The starting design was a nanobody modelled against a HAD family phosphatase from Bacteroidota.

Target sequence: MQPVKNIIFDLGGVILNLDFAAAEKAFHEIGFEDFKDVFAGGHVTSFIKDYEVGIIDDDQFVKEIRNLTKQQNDDQLAIAAWNAMLVDFPKERVAFIKTLKKKYRLFLFSNTNAIHLRSFRKTFSETFEREIFDELFEKAYYSHEIKLRKPAKEAFDFVVKDAGLDASETLFIDDMLVNVEGAREAGLQAVQVTPGKSMLDLGL

Starting nanobody: EVQLQASGGGLVQAGGSLRLSCAASRSIFSGFTTGWYRQAPGKQRELVASIDGDGTTKYPDSVKGRFAISRDNAENTVYLQMNSLKPEDTAVYYCNTAGVLSMEFWGQGTQVTVSS

Computed backbone of the complex, before any changes:
């Protein structure tokens, strides 16, 4: 096993806490009763997947969400419900990343979207006295901007090439086993943050 | 709520075959990566087959040529055909599909026991 020189972090469930039940409740309150079905698959999932890879823009996405609710006249309610799954950045995780920055080149690779990106950047800045989230990393890669998503091997290949990394010396950290396996297929080292654990438990 | 149901496990003699099924309550397999994983007692869960959104399949060397994953979007089902089974294949087998937004769905496990 090659020594690790670079780390690529996932965001949700690794650095940023998520609460899917909060999103379910928020969507229910604005009249969307099938939230789990939309985010878990089905024909509506295709526009969500397209949004994650930047095929559709914010206005198209919000319109699709509003079409699924009984309160179709309020973009801000749909946006608030969409953002409800984004919780907080535990201070100990951010502090730990800052210590790792002294030893490794650090990168982020997240399956996300433009509405969530603006929201969690704002949350980070408010939590850490105007610090900028992206500055934790040499570069942050967002699926909707690079138009590629995990677990596709092609997506990992792109990030490694763009960042100028040796895959065999790069550690990928994600809470989803399917993404960990995708990174391994691309030649990266990879570890899963298992349920009930955090990135602090990985022995870095 | 989306539910995955894994079935088709059982006891089989070495050299035999089994076909596992992972049925979804809704259409969730098209466009996403679905995998079969196995876990023997005291070991970590390991990937044995995956099929991506484009239909590309992948297998570790330990099962390559013996196992085949396939997807039937019309039936909302993913299959694992297991041929030339060995006692080392004895494990609980799980199916998994990744959704959007870092969501993940796991089926209940199905036991495969390969007798010598």
């Amino acid at each position: 096993m090659q020594p690790v020189k670079n780390i690529i972090f996932d965001l949700g469930g690794v650095i940023l806490n998520l609460d899917f039940a909060a999103a379910e409740k928020a969507f229910h309150e604005i009249g969307f009763e099938d939230f789990k079905d939309v985010f878990a698959g089905g024909h509506v999932t295709s526009f969500i997947k397209d949004y994650e890879v930047g095929i559709i823009d914010d206005d198209q996405f919000v319109k699709e969400i509003r079409n699924l609710t009984k309160q179709q006249n309020d973009d801000q309610l749909a946006i608030a419900a969409w953002n409800a799954m984004l919780v907080d950045f535990p201070k100990e995780r951010v502090a730990f990343i800052k210590t790792l920055k002294k030893k490794y080149r650090l990168f982020l690779f997240s399956n996300t979207n433009a509405i969530h990106l603006r929201s969690f950047r704002k949350t980070f800045s408010e939590t850490f006295e105007r610090e900028i989230f992206d500055e934790l990393f040499e570069k942050a890669y967002y699926s909707h901007e690079i138009k590629l998503r995990k677990p596709a091997k092609e997506a990992f290949d792109f990030v490694v090439k763009d960042a100028g990394l040796d895959a065999s010396e790069t550690l990928f950290i994600d809470d989803m086993l399917v993404n960990v396996e995708g990174a391994r297929e691309a030649g990266l080292q990879a570890v899963q943050v298992t349920p009930g654990k955090s990135m602090l438990d990985l022995g870095l | 709520e989306v539910q995955l149901q894994a079935s088709g496990g059982g006891l089989v003699q070495a050299g035999g075959s089994l076909r596992l099924s992972c049925a979804a309550s809704r259409s969730i397999f098209s466009g996403f990566t679905t995998g079969w994983y196995r876990q023997a007692p005291g070991k970590q869960r390991e990937l044995v087959a995956s099929i991506d959104g484009d239909g590309t399949t992948k297998y570790p060397d330990s099962v390559k040529g013996r196992f085949a994953i396939s997807r039937d979007n019309a039936e909302n089902t993913v299959y694992l055909q297991m041929n030339s089974l060995k006692p080392e294949d004895t494990a609980v087998y799980y199916c998994n599909t990744a959704g959007v937004l870092s969501m993940e769905f796991w089926g209940q496990g199905t036991q495969v026991t390969v007798s010598s």

Residues are numbered sequentially along each chain, without an antibody numbering scheme. Every structure and binding outcome here was computed, and none was measured.

The nanobody's CDR3 lay against a largely hydrophobic surface. Its Val100 touched the target's Phe39, Ile48 and Lys49, and its Met103 touched Phe20 and Phe39. Between them, its Leu101 met the target's Phe39, Trp82 and Met85 and made a backbone hydrogen bond to Glu52. Nanobody Arg26 in CDR1 and Lys58 in CDR2 formed salt bridges with the target's Asp37 and Glu185, respectively, while the framework rested on the target's Leu177 and Glu181.

The first design combined G31I, L101K, S102Y and M103Y, and predicted binding fell sharply. No reliable pose emerged. Charge and bulk entered the hydrophobic part of CDR3 together, which may have disrupted its fit, but no single substitution could be blamed.

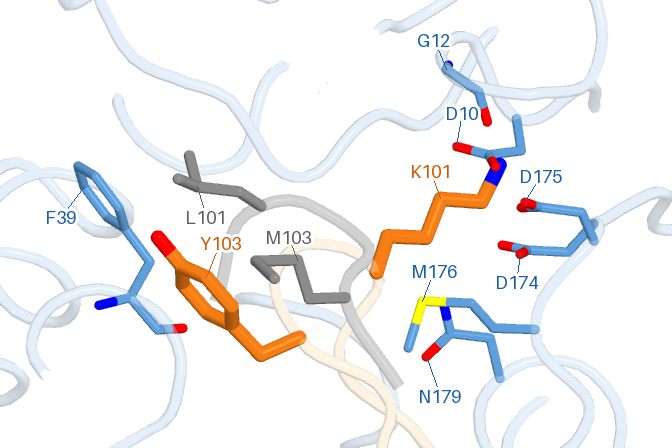
L101K and M103Y are laid onto the earlier pose near the target's Phe39, Asp175 and Met176, with old side chains gray, new ones orange and target residues blue. In every panel, a dashed line is a polar contact in that particular model; the discussion ignores those that don't recur across predictions.

The variant with A98K, V100W and F105W was expected to bind far more weakly than the starting design. Ala98 had sat against the target's Val178, Val100 against Phe39, Ile48 and Lys49, and Phe105 against Ala40. All three side chains grew, so crowding was plausible, although the placement was too uncertain to show it.

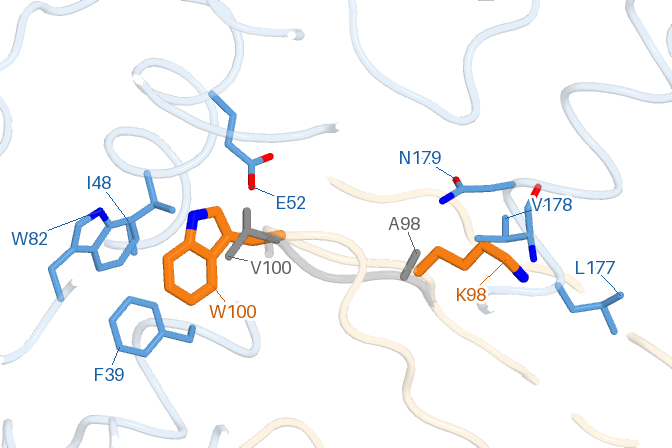
V100W and A98K are laid onto the earlier pose beside the target's Phe39, Ile48 and Val178.

Compared with the starting design, V100F, L101P and M103I gave weaker predicted binding. The pose was again uncertain. These substitutions kept the loop hydrophobic but changed its shape, and proline both restricts the backbone and lacks the amide hydrogen that could bond to the target's Glu52.

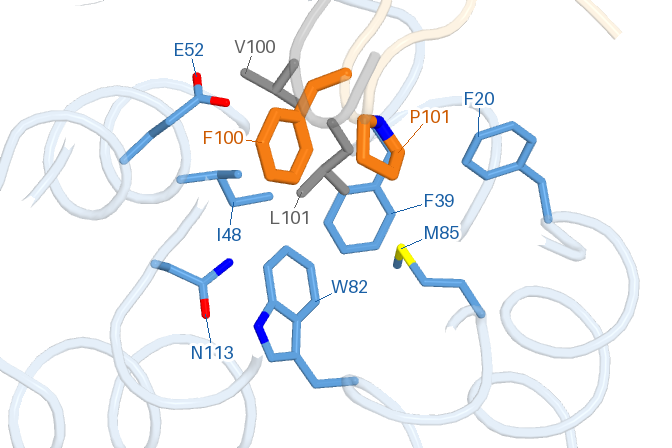
L101P and V100F are shown with the target's Phe39, Ile48, Glu52 and Trp82.

A design carrying G99M, V100K and F105D was predicted to bind much more weakly. It had no dependable pose. Two hydrophobic residues that had touched the target became charged, and Gly99, which had only grazed the target's Arg149, gained a long side chain. Any of these could have been costly.

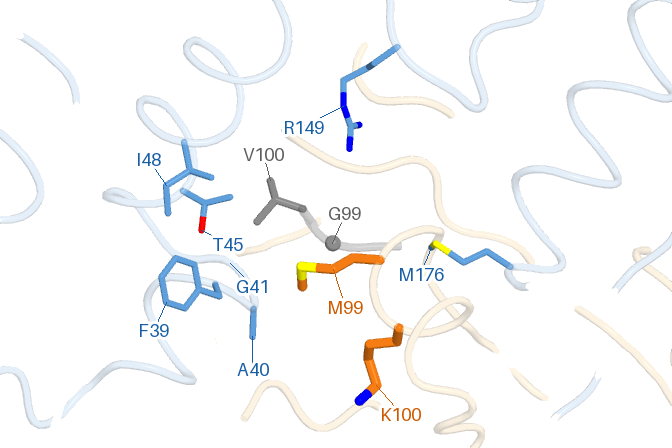
V100K and G99M are laid onto the earlier pose near the target's Phe39, Ile48 and Arg149.

Computed binding after S27A, A98G, L101R and S102D was greatly reduced. The nanobody could not be placed with confidence. Arginine brought charge to a position that had faced the target's Phe39, Trp82 and Met85, and glycine removed the methyl group that had met the target's Val178.

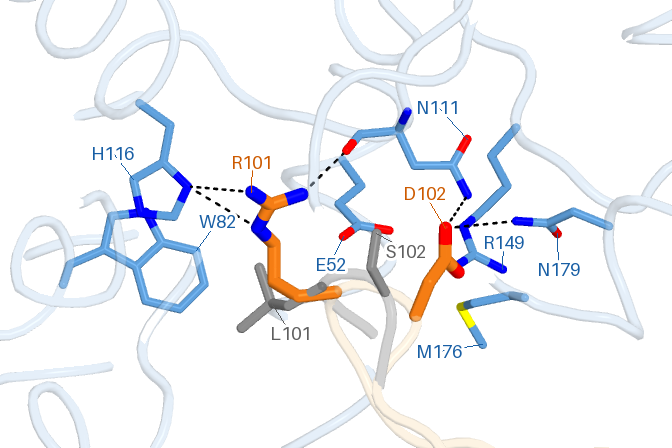
L101R and S102D are shown with the target's Glu52, Trp82, Arg149 and Met176.

The F105W variant was expected to bind far more strongly, and it became the best design so far. The contacts did not explain this. Phe105 had touched the target's Ala40, whereas Trp105 held no consistent contact, and nanobody Ile28 lost its contact with the target's Gly41. The larger ring may have supported the conformation of CDR3. Made alone, this substitution could be credited with the gain.

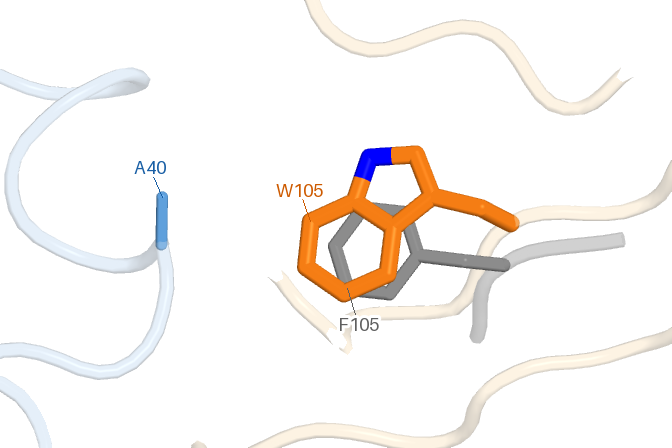
F105W is shown beside the target's Ala40.

Against the new best, K58E, L101Y and E104F gave far weaker predicted binding. No trustworthy pose was found. Lys58 had paired with the target's Glu185, which a glutamate would tend to repel. The two added aromatic rings might also have crowded the target around Trp82 and Met176.

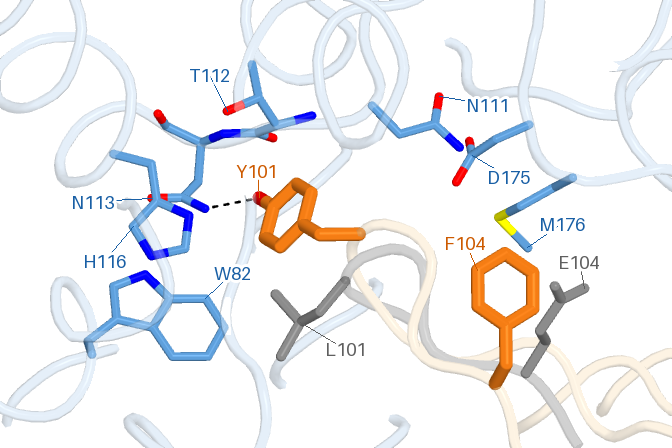
L101Y and E104F are shown with the target's Trp82, His116 and Met176.

With L101K alone, the nanobody was predicted to bind more weakly. Lysine still touched the target's Trp82 and Met85, and it hydrogen bonded to the target's His116 and Asn111 backbone. However, it gave up leucine's contacts with Phe39 and Ile48 and the backbone bond to Glu52. The new hydrogen bonds apparently did not repay those losses and the cost of partly burying a charge.

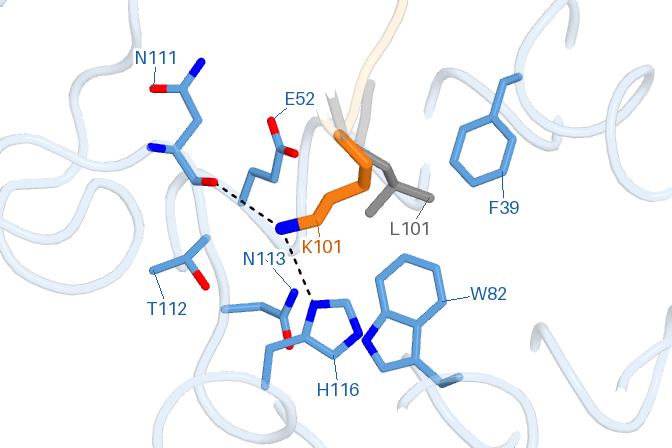
L101K is shown with the target's Phe39, Glu52, Trp82, Asn111 and His116.

Modelled binding after S27W, G31T and E104V dropped steeply. The pose was unreliable, leaving the cause open. Gly31 had bonded through its backbone to the target's Lys49, and threonine might not allow the same geometry. Glu104 had rested on the target's Met176, while Ser27 had made little contact.

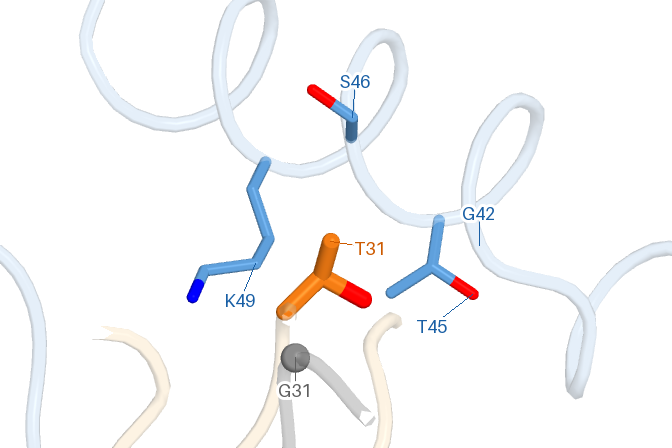
G31T is shown near the target's Gly42, Thr45 and Lys49.

The design with D52S, T56S, V100F and W105F was expected to bind far more weakly than the best design so far. Nanobody positions 52 and 56 had no steady contact before or after. Phe100 kept only the target's Ile48 among valine's partners, and nanobody Leu101 lost its bond to the target's Glu52. Phe105 touched the target's Ala40 again, but this reversal undid the earlier gain and could itself explain much of the decline.

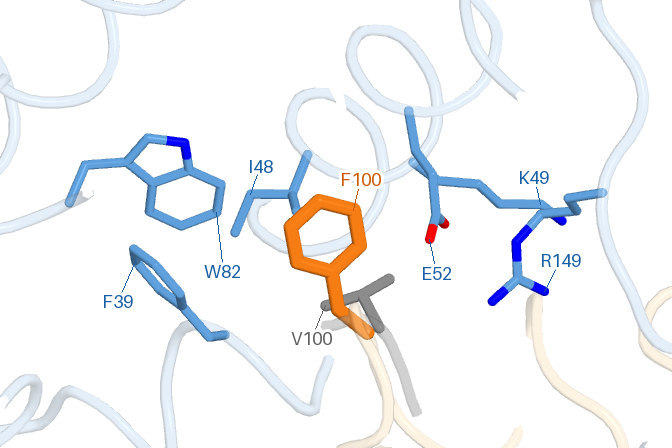
V100F is shown with the target's Phe39, Ile48, Lys49 and Glu52.

Relative to the best design so far, T33V, K58R and L101A gave stronger predicted binding, and all three were carried forward. Val33 settled against the target's Pro151 and Val178, a nonpolar patch that threonine had scarcely reached. Arg58 preserved the salt bridge to the target's Glu185. Ala101 lost the target's Ile48 and Trp82 but kept Phe39, Met85 and the backbone bond to Glu52, suggesting that leucine's bulk was dispensable. Nanobody Trp105 also came to touch the target's Ala40. The credit could not be divided among the substitutions.

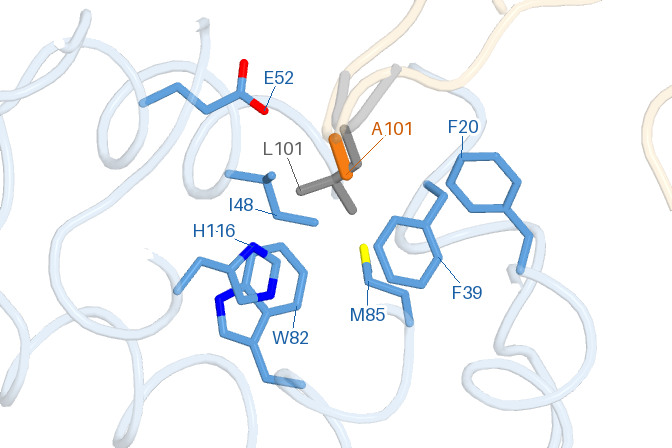
L101A is shown with the target's Phe39, Glu52, Trp82 and Met85.

Adding R58N, N96H and V100A produced a design predicted to bind more weakly. Asn58 reduced the salt bridge with the target's Glu185 to a hydrogen bond, and Ala100 no longer reached the target's Phe39. His96 gained the target's Val178, but nanobody Ala98 lost it. The missing charge and thinner packing probably outweighed that new contact.

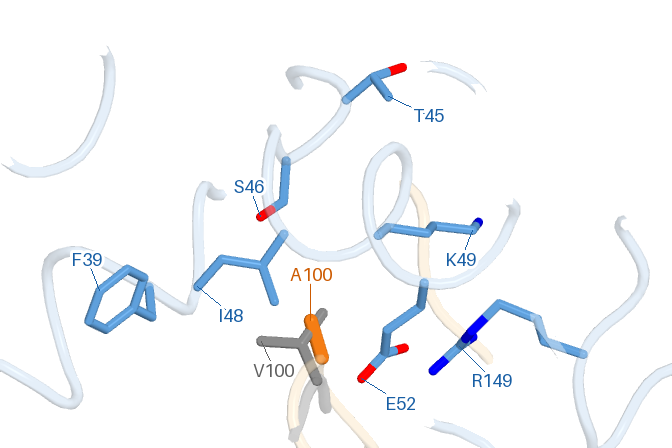
V100A is shown with the target's Phe39, Ile48 and Lys49.

Predicted binding after I28V was essentially unchanged, so the substitution was not kept. Valine met the target's Ala40 just as isoleucine had, suggesting that the extra carbon mattered little. Elsewhere, nanobody Ala101 gained the target's Trp82 while the nanobody's first two residues lost contacts.

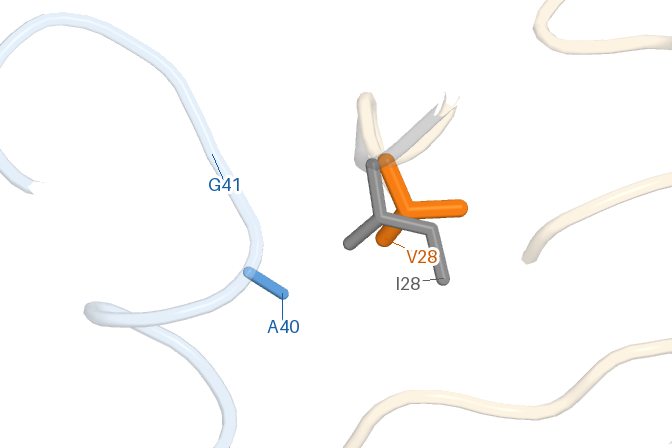
I28V is shown beside the target's Ala40 and Gly41.

The variant with I28V, F32L, V33I and S102N was expected to bind more strongly, and it became the best design so far. Val28 stayed on the target's Ala40, Leu32 met Thr45 where phenylalanine had met Gly41, and Ile33 kept Pro151 but lost Val178. Asn102 rested on the target's Leu18, which serine had only brushed, although nanobody Gly99 lost a backbone bond to the target's Arg149. Since I28V alone had been neutral, the gain probably involved the other three.

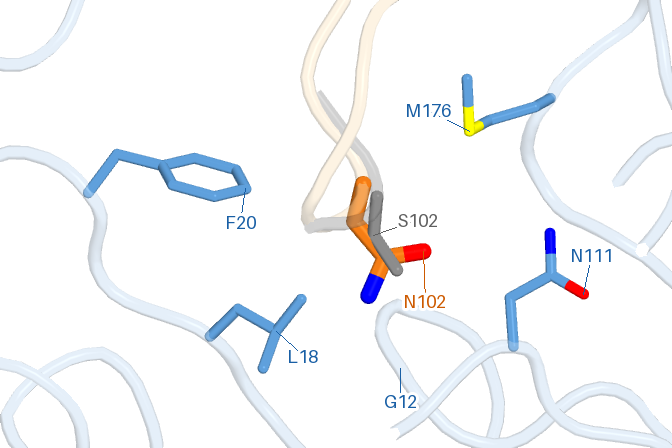
S102N is shown with the target's Leu18, Phe20 and Met176.

Measured only by prediction against that design, V28I, V100F, M103I and W105F gave far weaker binding. Ile28 and Ile103 kept their predecessors' partners, Phe100 added the target's Glu52 and Arg149, and Phe105 added the target's Lys36. Extra contacts therefore did not ensure a better outcome. The loss of Trp105 was again a likely contributor, and the ring at position 100 may have fitted poorly beside charged groups.

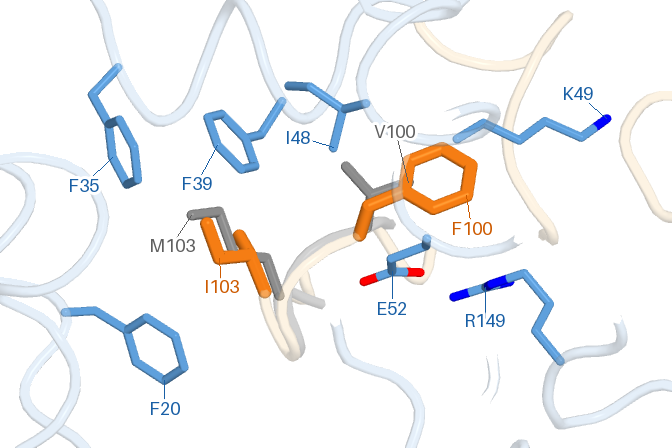
V100F and M103I are shown with the target's Phe20, Phe39, Ile48 and Arg149.

With G99Y, the nanobody was predicted to bind much more weakly. Glycine had hardly touched the target, whereas tyrosine lay against the target's Phe39 and Ile48 and hydrogen bonded to Glu52. The pose shifted, however, and nanobody Ile33, Arg45 and Ala98 lost the target's Pro151, Leu177 and Val178, respectively. The ring seemed to find room only by displacing the rest of the interface.

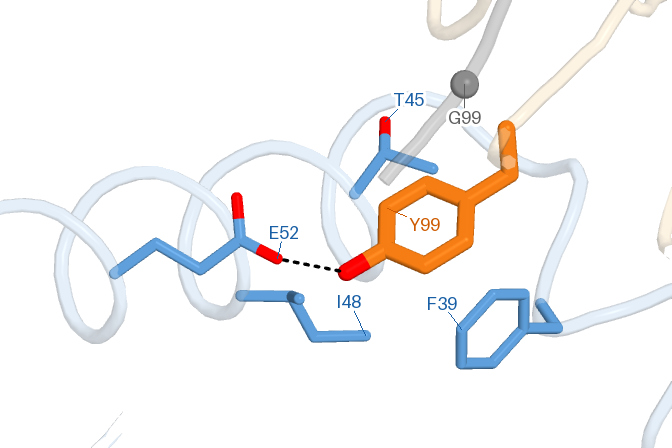
G99Y is shown with the target's Phe39, Ile48 and Glu52.

Computed binding after V100K was greatly reduced. Valine had rested on the target's Ile48 and Lys49, but the nanobody now took a different pose, with lysine forming salt bridges to the target's Asp10 and Asp175. The charge presumably suited the original site poorly, and the new pairing did not compensate.

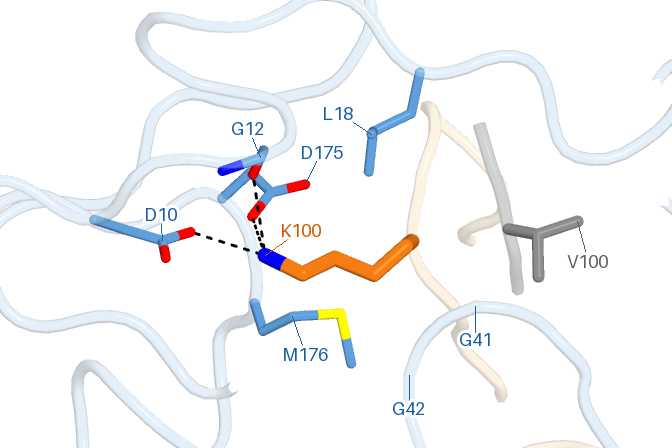
V100K is shown near the target's Asp10, Gly12 and Asp175, with the old binder laid onto the new pose.

The best design overall carried I28V, F32L, T33I, K58R, L101A, S102N and F105W relative to the start. It was predicted to bind far more strongly than the starting nanobody, with a confidently modelled interface.

Final nanobody: EVQLQASGGGLVQAGGSLRLSCAASRSVFSGLITGWYRQAPGKQRELVASIDGDGTTRYPDSVKGRFAISRDNAENTVYLQMNSLKPEDTAVYYCNTAGVANMEWWGQGTQVTVSS

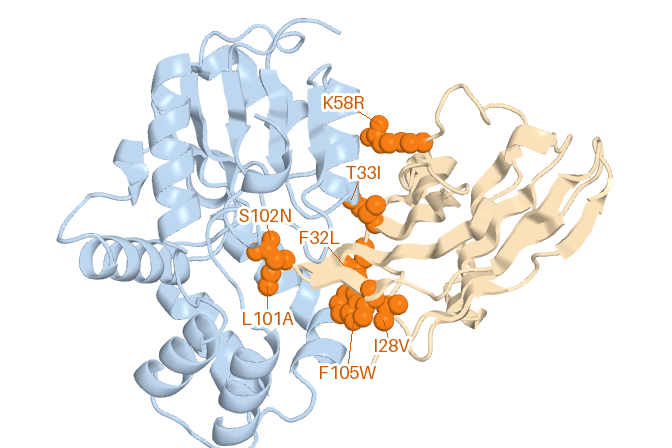
The whole final complex is shown with the target pale blue, the nanobody pale orange and the side chains that differ from the start as orange spheres.

For this target, the predictions favored a compact, mostly nonpolar CDR3. That meant glycine at nanobody position 99, valine at 100 against the target's Ile48 and Lys49, and a small residue at 101 that preserved the backbone bond to the target's Glu52. Methionine at 103 covered the target's Phe20, Phe35 and Phe39, although it was never varied alone. Tryptophan at 105 gave the clearest gain, for reasons its contacts did not reveal.

Around this core, the favored designs had a positive residue at 58 for the target's Glu185, aliphatic residues at 28, 32 and 33 for Ala40, Thr45 and Pro151, and asparagine at 102 beside Leu18. Support for most of these came only from combined substitutions. The predictions argued against lysine at 100 or 101, a bulky ring at 99 and probably at 100, and a return to phenylalanine at 105, even where such changes created new contacts.